User: A binder on a helical surface has to cover greasy side chains without leaving the neighbouring hydroxyls and charges short of partners. That is the problem for this nanobody against a four helix bundle protein from the Bacillus cereus group.

Target: MIDVKDPVFISYCESLIDKTYKILPLYEEKNVGLASNIESLVIEVFGLHRVIDKLRLSAEYVTLVSTLKALEIYIKEDVISHREIKREVFKCIGLIKKIREVAMQSGE

Starting nanobody: DVQLQASGGGSVQAGGSLRLSCVASQNVSDLDYTGWYRQVPGSQRERVALIILNVPFYAGSVEGRFTISRDNAKNSIYLQMNNLKPEDSAVYYCRANLGGTYWGQGTQVTVSS

Where do they meet?

Advisor: Every structure and binding effect here is computed, not measured. Numbering is sequential along each chain, with no antibody scheme. The binder's CDR2 lies along the target helix from Val65 to Ile73, and its CDR1 Tyr33 touches target Lys69 and Ile73. Binder framework Tyr37 hydrogen-bonds to target Glu77, which also forms a salt bridge with Arg95 of CDR3.

User: Does the Tyr33→Trp + Leu53→Ile design hold on to the target more tightly?

Advisor: Seemingly yes, by prediction, and it becomes the current lead. Trp33 keeps the contact with target Ile73 but gives up Lys69. In CDR2, Ile53 meets target Val62 instead of Val65 and Ser66. Both mutations may improve the nonpolar fit, but their effects can't be separated.

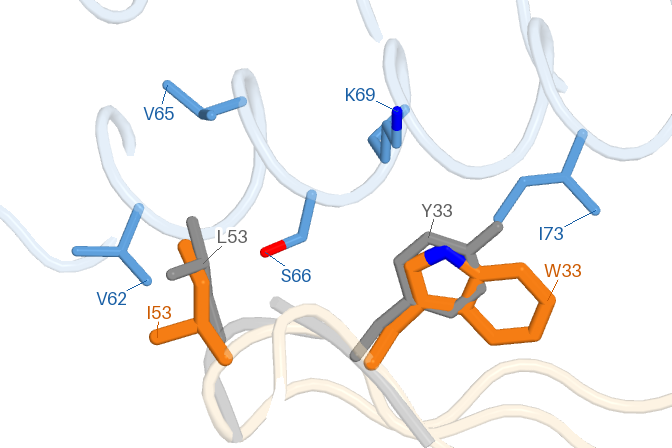
Tyr33→Trp + Leu53→Ile near target Val62, Val65, Ser66, Lys69 and Ile73, with old side chains gray, new ones orange and target residues blue. The close-ups each come from a single predicted structure, whose polar contacts are dashed; the text goes by what most predictions agree on, which may be fewer bonds.

User: What does Val55→Gln in CDR2 do to affinity?

Advisor: It lowers predicted affinity. Glutamine still rests against target Ser66, but the backbone hydrogen bond from binder Ile52 to that serine disappears. A longer, polar side chain may disturb how the loop sits.

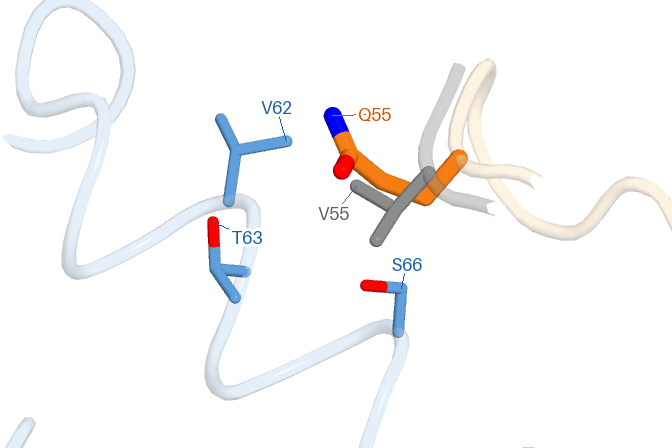
Val55→Gln beside target Val62, Thr63 and Ser66.

User: Following Phe57→His, also in CDR2, how does the binder compare with the current lead?

Advisor: It is predicted to bind far better and takes the lead. Histidine covers target Ser66, Thr67 and Ala70 as phenylalanine does, and adds a hydrogen bond to Ser66. Nearby packing rearranges, with binder Ile52 reaching target Ile73 and leaving Ser66. The likely advantage is a flat ring that also offers a polar partner.

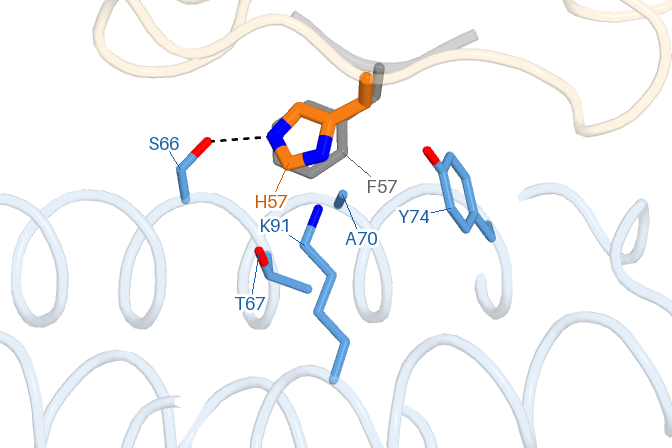
Phe57→His among target Ser66, Thr67, Ala70, Tyr74 and Lys91.

User: Does Ile53→Ala + Val55→Thr give a tighter hold?

Advisor: Seemingly not; the modelled grip loosens greatly. In the current lead, Ile53 lies against target Val65 and Ser66, whereas alanine makes no lasting contact. Thr55 still touches Ser66 but swaps a methyl for a hydroxyl. Either loss of nonpolar surface could be responsible.

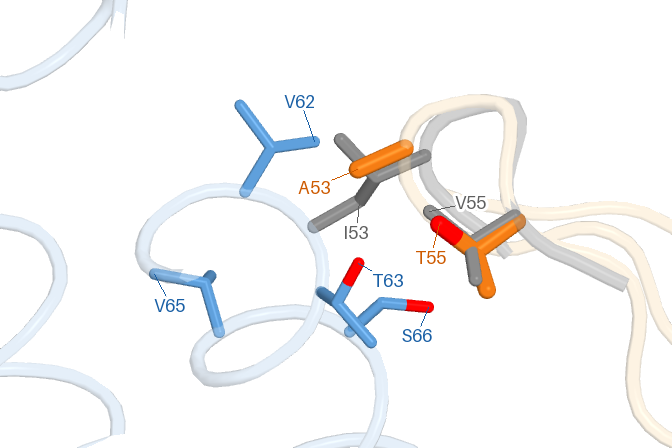
Ile53→Ala + Val55→Thr near target Val62, Thr63, Val65 and Ser66.

User: What is the effect of Trp33→Ile + Arg95→Ser on affinity?

Advisor: Predicted affinity falls sharply. Ile33 keeps target Ile73 and adds Lys69, but Ser95 cannot replace the salt bridge to target Glu77. That lost charge pair is the more obvious suspect, though the mutations come together.

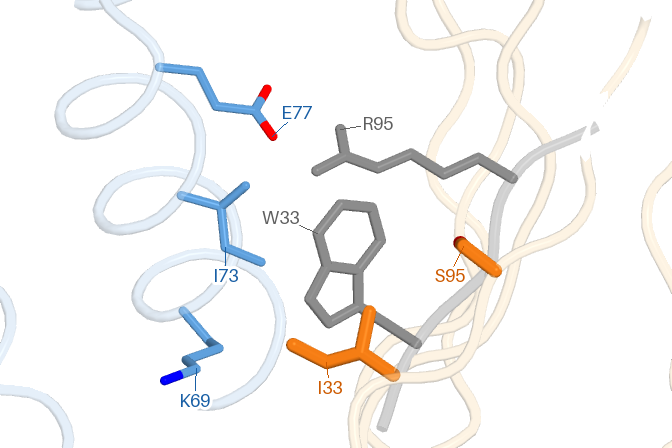
Trp33→Ile + Arg95→Ser facing target Lys69, Ile73 and Glu77.

User: How does Tyr58→Phe in CDR2 compare with the current lead?

Advisor: It is expected to bind comparably, so the lead stands. Tyr58 has no persistent target contact, and phenylalanine only grazes target Arg87. Binder Glu63 gains a salt bridge to that arginine without evident benefit. The tyrosine hydroxyl appears dispensable.

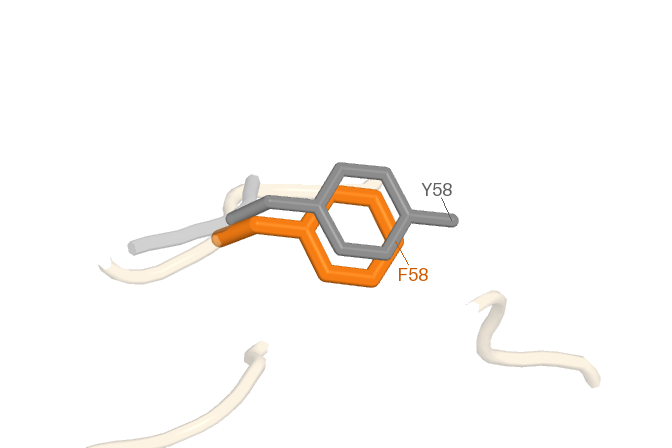
Tyr58→Phe, with no target residue close enough to be drawn.

User: Does the Ile52→Arg design hold on more tightly?

Advisor: Seemingly not; its predicted grip is far weaker. Ile52 nestles against target Lys69, Ala70 and Ile73 while its backbone bonds to Ser66. The arginine design has no reliable modelled placement, so I can only infer that a long cation fits poorly in a snug spot beside a lysine.

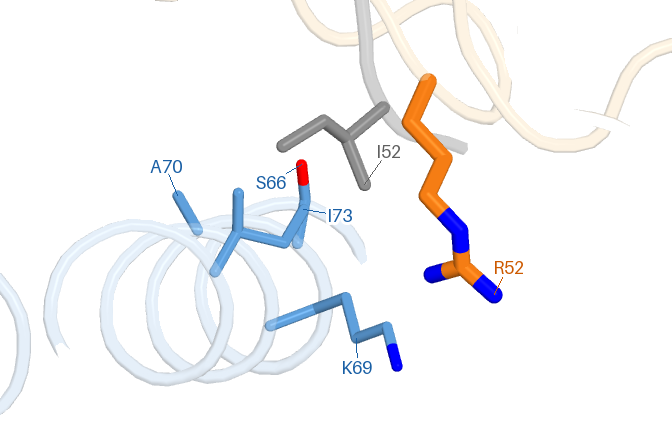
Ile52→Arg laid onto the earlier design's pose, by target Ser66, Lys69, Ala70 and Ile73.

User: What does Leu50→Asp + Arg95→Ser do to affinity?

Advisor: It lowers it in the prediction. At the start of CDR2, Asp50 hydrogen-bonds to target Tyr74, which leucine only brushes, but the Glu77 salt bridge is gone. The binder also shifts, with its Arg47 now close to target Arg87, a like charge. The new bond apparently can't offset these changes.

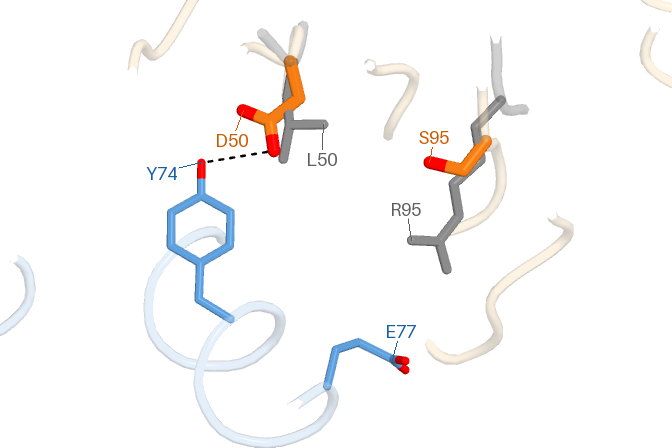
Leu50→Asp + Arg95→Ser near target Tyr74 and Glu77.

User: Following Val55→Asn, how does binding compare?

Advisor: It is computed to be far worse than the current lead's. Asparagine keeps the contact with target Ser66 and adds a hydrogen bond to Thr63, so the contacts don't explain the drop. As with glutamine, an amide may shed water or alter the loop at a greater cost than it repays.

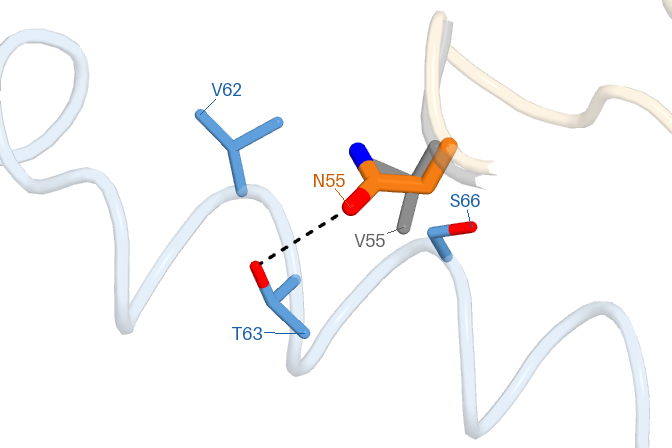
Val55→Asn beside target Val62, Thr63 and Ser66.

User: Does Val55→Thr + Arg95→His tighten the grip?

Advisor: Seemingly not; the computed grip loosens a great deal. The lead's contacts here are with target Ser66 and Glu77, but this design settles into no trustworthy arrangement. Histidine is shorter than arginine and mostly neutral, so it is probably a poor partner for the glutamate. Threonine may contribute too.

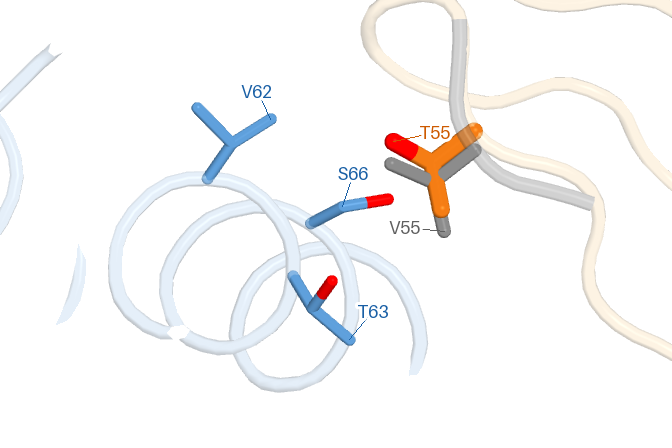
Val55→Thr beside target Val62, Thr63 and Ser66.

User: How does Leu50→Lys + Ile52→Leu affect affinity?

Advisor: It lowers predicted affinity steeply, and the binder's placement is too uncertain to read new contacts. Lysine may bring an unpaired charge near target Tyr74, while leucine's different branching may spoil the fit against Lys69, Ala70 and Ile73.

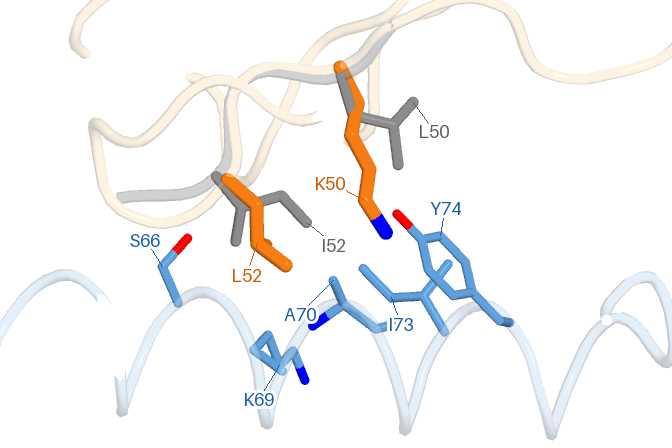
Leu50→Lys + Ile52→Leu laid onto the earlier design's pose, by target Ser66, Lys69, Ala70, Ile73 and Tyr74.

User: Where does Leu50→Ile + Val55→His stand against the current lead?

Advisor: It is predicted to bind far worse. Ile50 sits more firmly on target Tyr74, and His55 touches Thr63 as well as Ser66. Those added contacts don't account for the result, although it fits the poor showing of other replacements for Val55.

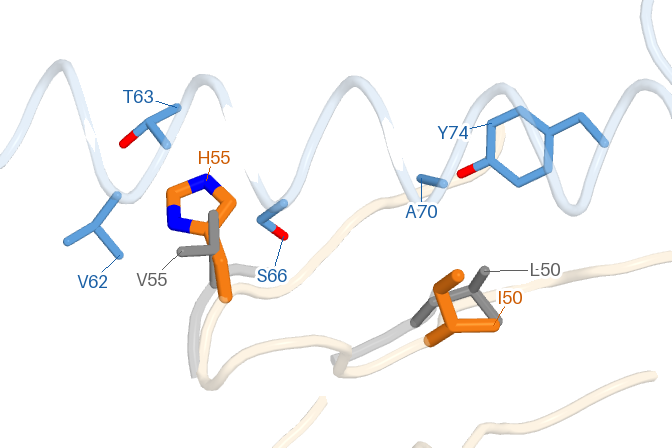
Leu50→Ile + Val55→His near target Val62, Thr63, Ser66, Ala70 and Tyr74.

User: Does the Trp33→Met + Ile52→Ser design hold on more tightly?

Advisor: Seemingly not; the modelled hold is much looser. Ser52 retains the backbone bond to target Ser66 but loses isoleucine's packing on Lys69, Ala70 and Ile73. Met33 spreads over those same residues, and binder Arg47 gains contact with target Val79. Perhaps neither makes up for the space that serine leaves empty.

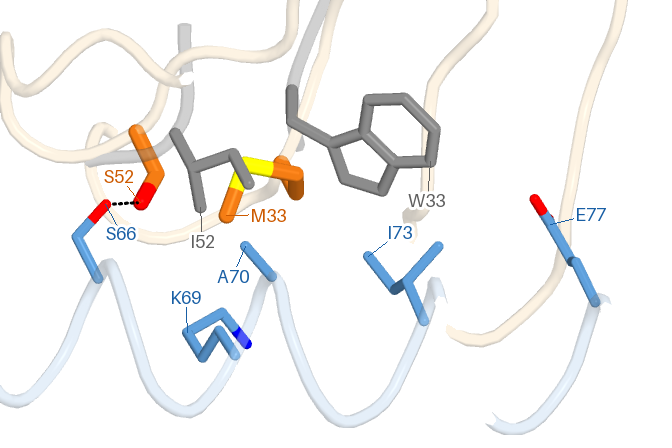
Trp33→Met + Ile52→Ser facing target Ser66, Lys69, Ala70, Ile73 and Glu77.

User: What does Val55→Leu + His57→Thr do to affinity?

Advisor: Predicted affinity drops heavily, and no dependable pose emerges. Threonine lacks the ring that covers target Ser66, Thr67 and Ala70 and may not reach the serine's hydroxyl, while leucine may crowd valine's place against Ser66. Either could be at fault.

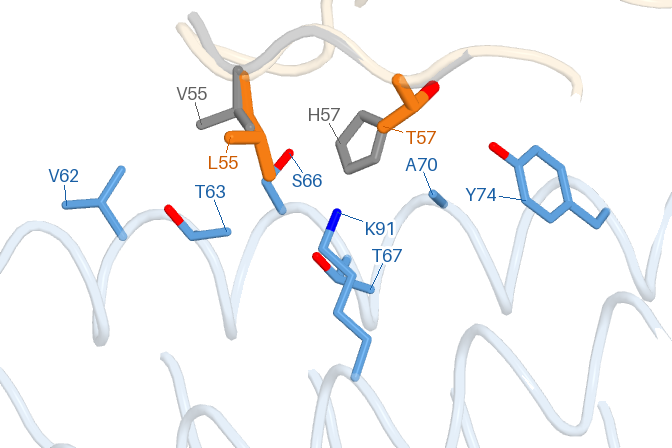
Val55→Leu + His57→Thr laid onto the earlier design's pose, with target Val62, Thr63, Ser66, Thr67, Ala70, Tyr74 and Lys91.

User: Following Trp33→Asn + Asn54→Gly, how does the binder compare?

Advisor: It is predicted to bind better and becomes the current lead. Asn33 still touches target Ile73, and CDR2 position 54 stays clear of the target either way. Binder Ile52 loses Ile73, but in the framework Tyr37 reaches target Val79 and Gln44 hydrogen-bonds to Asp78. A smaller residue at 33 or a more pliable turn at 54 may let the framework settle closer.

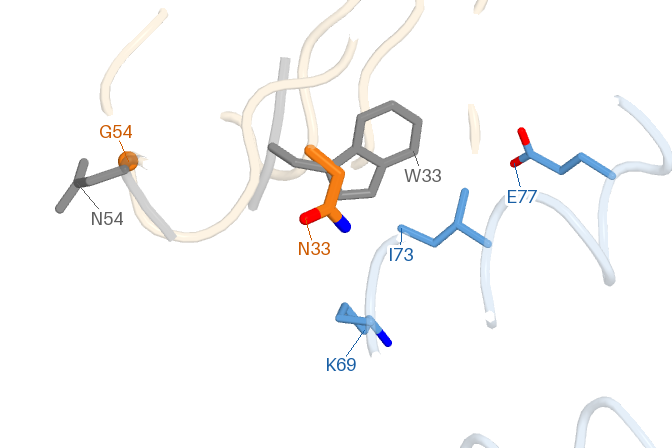
Trp33→Asn + Asn54→Gly, with target Lys69, Ile73 and Glu77.

User: Does Leu50→Phe + Ala59→Gly, both in CDR2, strengthen the hold?

Advisor: Seemingly not; the predicted grip slackens greatly. In the new lead, Leu50 lies on target Ile73 and Tyr74, and Ala59 skims Glu84 and Arg87. Neither replacement keeps those contacts, and binder Gln44, Arg45 and Arg47 lose interactions with target Asp78 and Val79. A bulky ring or a floppier backbone may unseat the framework.

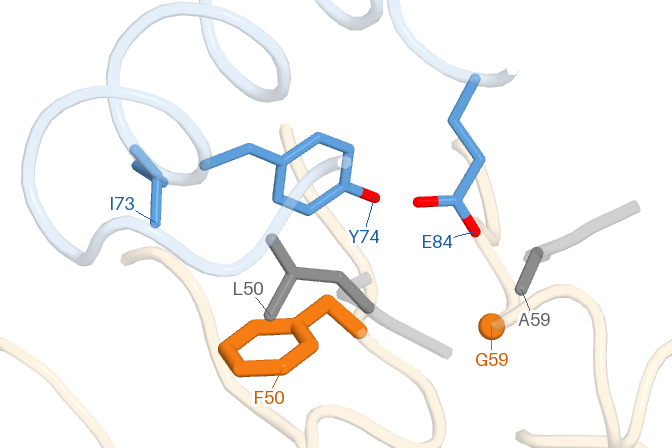
Leu50→Phe + Ala59→Gly near target Ile73, Tyr74 and Glu84.

User: What does Ile52→Thr + Ile53→Leu do to affinity?

Advisor: It raises predicted affinity, and this design takes the lead. Thr52 keeps the backbone bond to target Ser66 and the packing on Lys69 and Ala70, while adding hydrogen bonds to the serine's side chain and backbone. Binder His57 also gains a bond to that backbone. Leu53 touches target Val65 and Ser66 just as isoleucine does, so threonine, branched like isoleucine but bearing a hydroxyl, is the likelier, though unproven, cause.

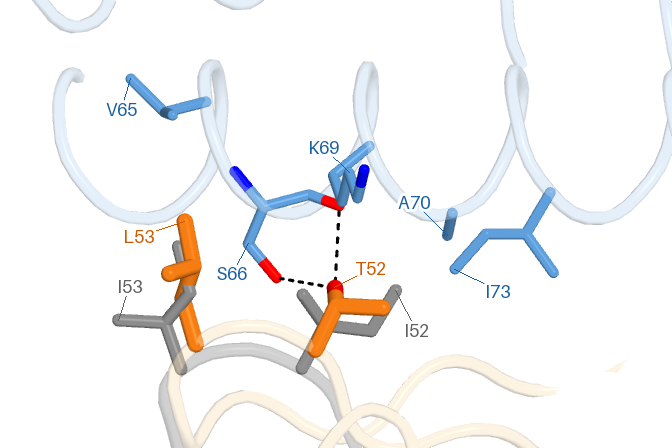
Ile52→Thr + Ile53→Leu along target Val65, Ser66, Lys69, Ala70 and Ile73.

User: How does Asn33→Ser + Arg95→Gln compare with the current lead?

Advisor: It is expected to bind worse. Serine hardly reaches target Ile73, and neutral glutamine gives up the Glu77 salt bridge. Binder Tyr37 loses its bond to Glu77 too. Binder Thr101 supplies a new one, apparently without making up the difference.

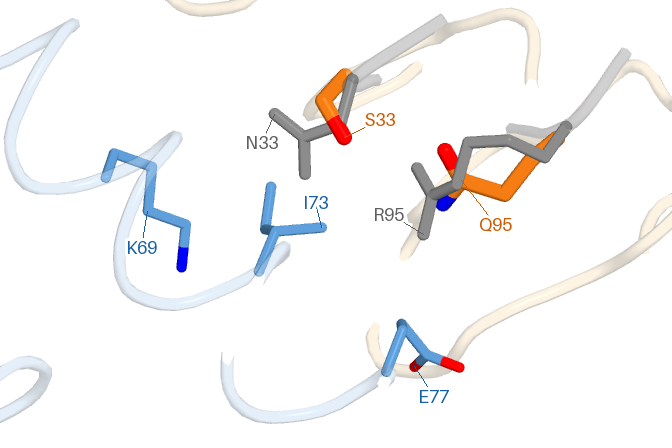
Asn33→Ser + Arg95→Gln facing target Lys69, Ile73 and Glu77.

User: Does the Asn33→Tyr + Thr52→Ile design hold on more tightly?

Advisor: Seemingly not; its modelled grip loosens. Tyr33 touches target Ile73 as asparagine does, but Ile52 lacks threonine's extra bonds to Ser66. Binder Tyr37 also stops packing against target Tyr74, Glu77 and Val79. Both the missing hydroxyl at 52 and the added bulk at 33 may matter.

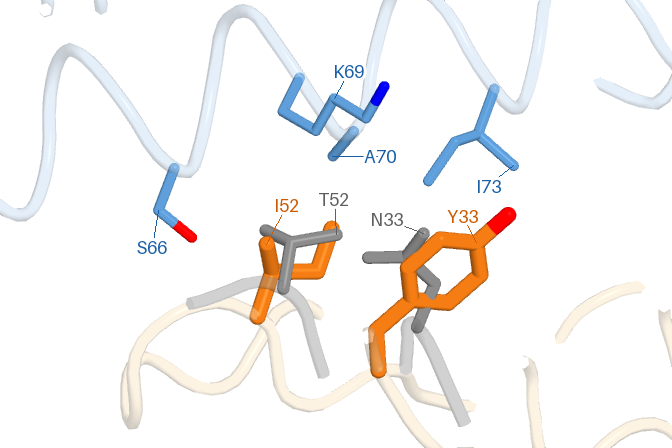
Asn33→Tyr + Thr52→Ile by target Ser66, Lys69, Ala70 and Ile73.

User: Which design is best overall?

Advisor: The one reached with Ile52→Thr + Ile53→Leu. It is predicted to bind far better than the start, with a confidently modelled interface. Position 53 is back to leucine, so the net mutations are Tyr33→Asn + Ile52→Thr + Asn54→Gly + Phe57→His.

Its sequence: DVQLQASGGGSVQAGGSLRLSCVASQNVSDLDNTGWYRQVPGSQRERVALITLGVPHYAGSVEGRFTISRDNAKNSIYLQMNNLKPEDSAVYYCRANLGGTYWGQGTQVTVSS

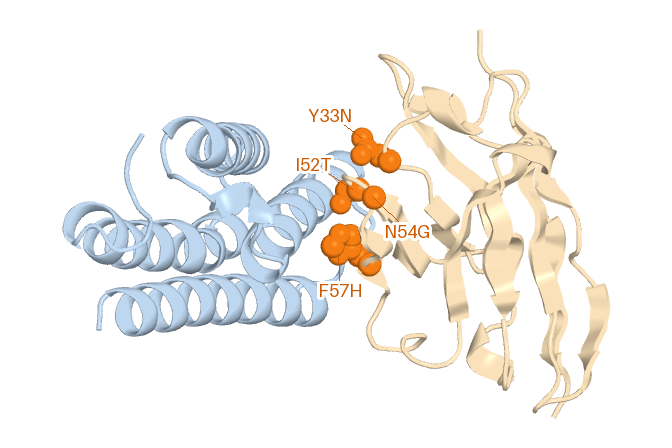
The whole final complex, with the target pale blue, the binder pale orange and side chains that differ from the start as orange spheres.

User: So what does this target want from a binder?

Advisor: The predictions favor hydrogen-bond partners for target Ser66 that also pack against its helix: a histidine ring at binder position 57, the best-supported gain, and a small branched hydroxyl side chain at 52. Around them, they favor valine at 55, leucine or isoleucine at 53, and leucine at 50 over target Ile73 and Tyr74. Position 33 needs no large ring, since asparagine serves alongside Gly54.

They also favor Arg95 and Tyr37 meeting target Glu77. Every design lacking that arginine has weaker predicted binding, though each carries another mutation. In the best design, the framework extends the interface, with Gln44 bonding to target Asp78, Arg45 resting on Val79, and Arg47 forming salt bridges with Glu84 and Glu88.

The predictions argue against arginine at 52 and amides at 55 and, less directly, against charge or a large ring at 50 and shrinking 53 to alanine. An added contact alone is no promise of better predicted binding.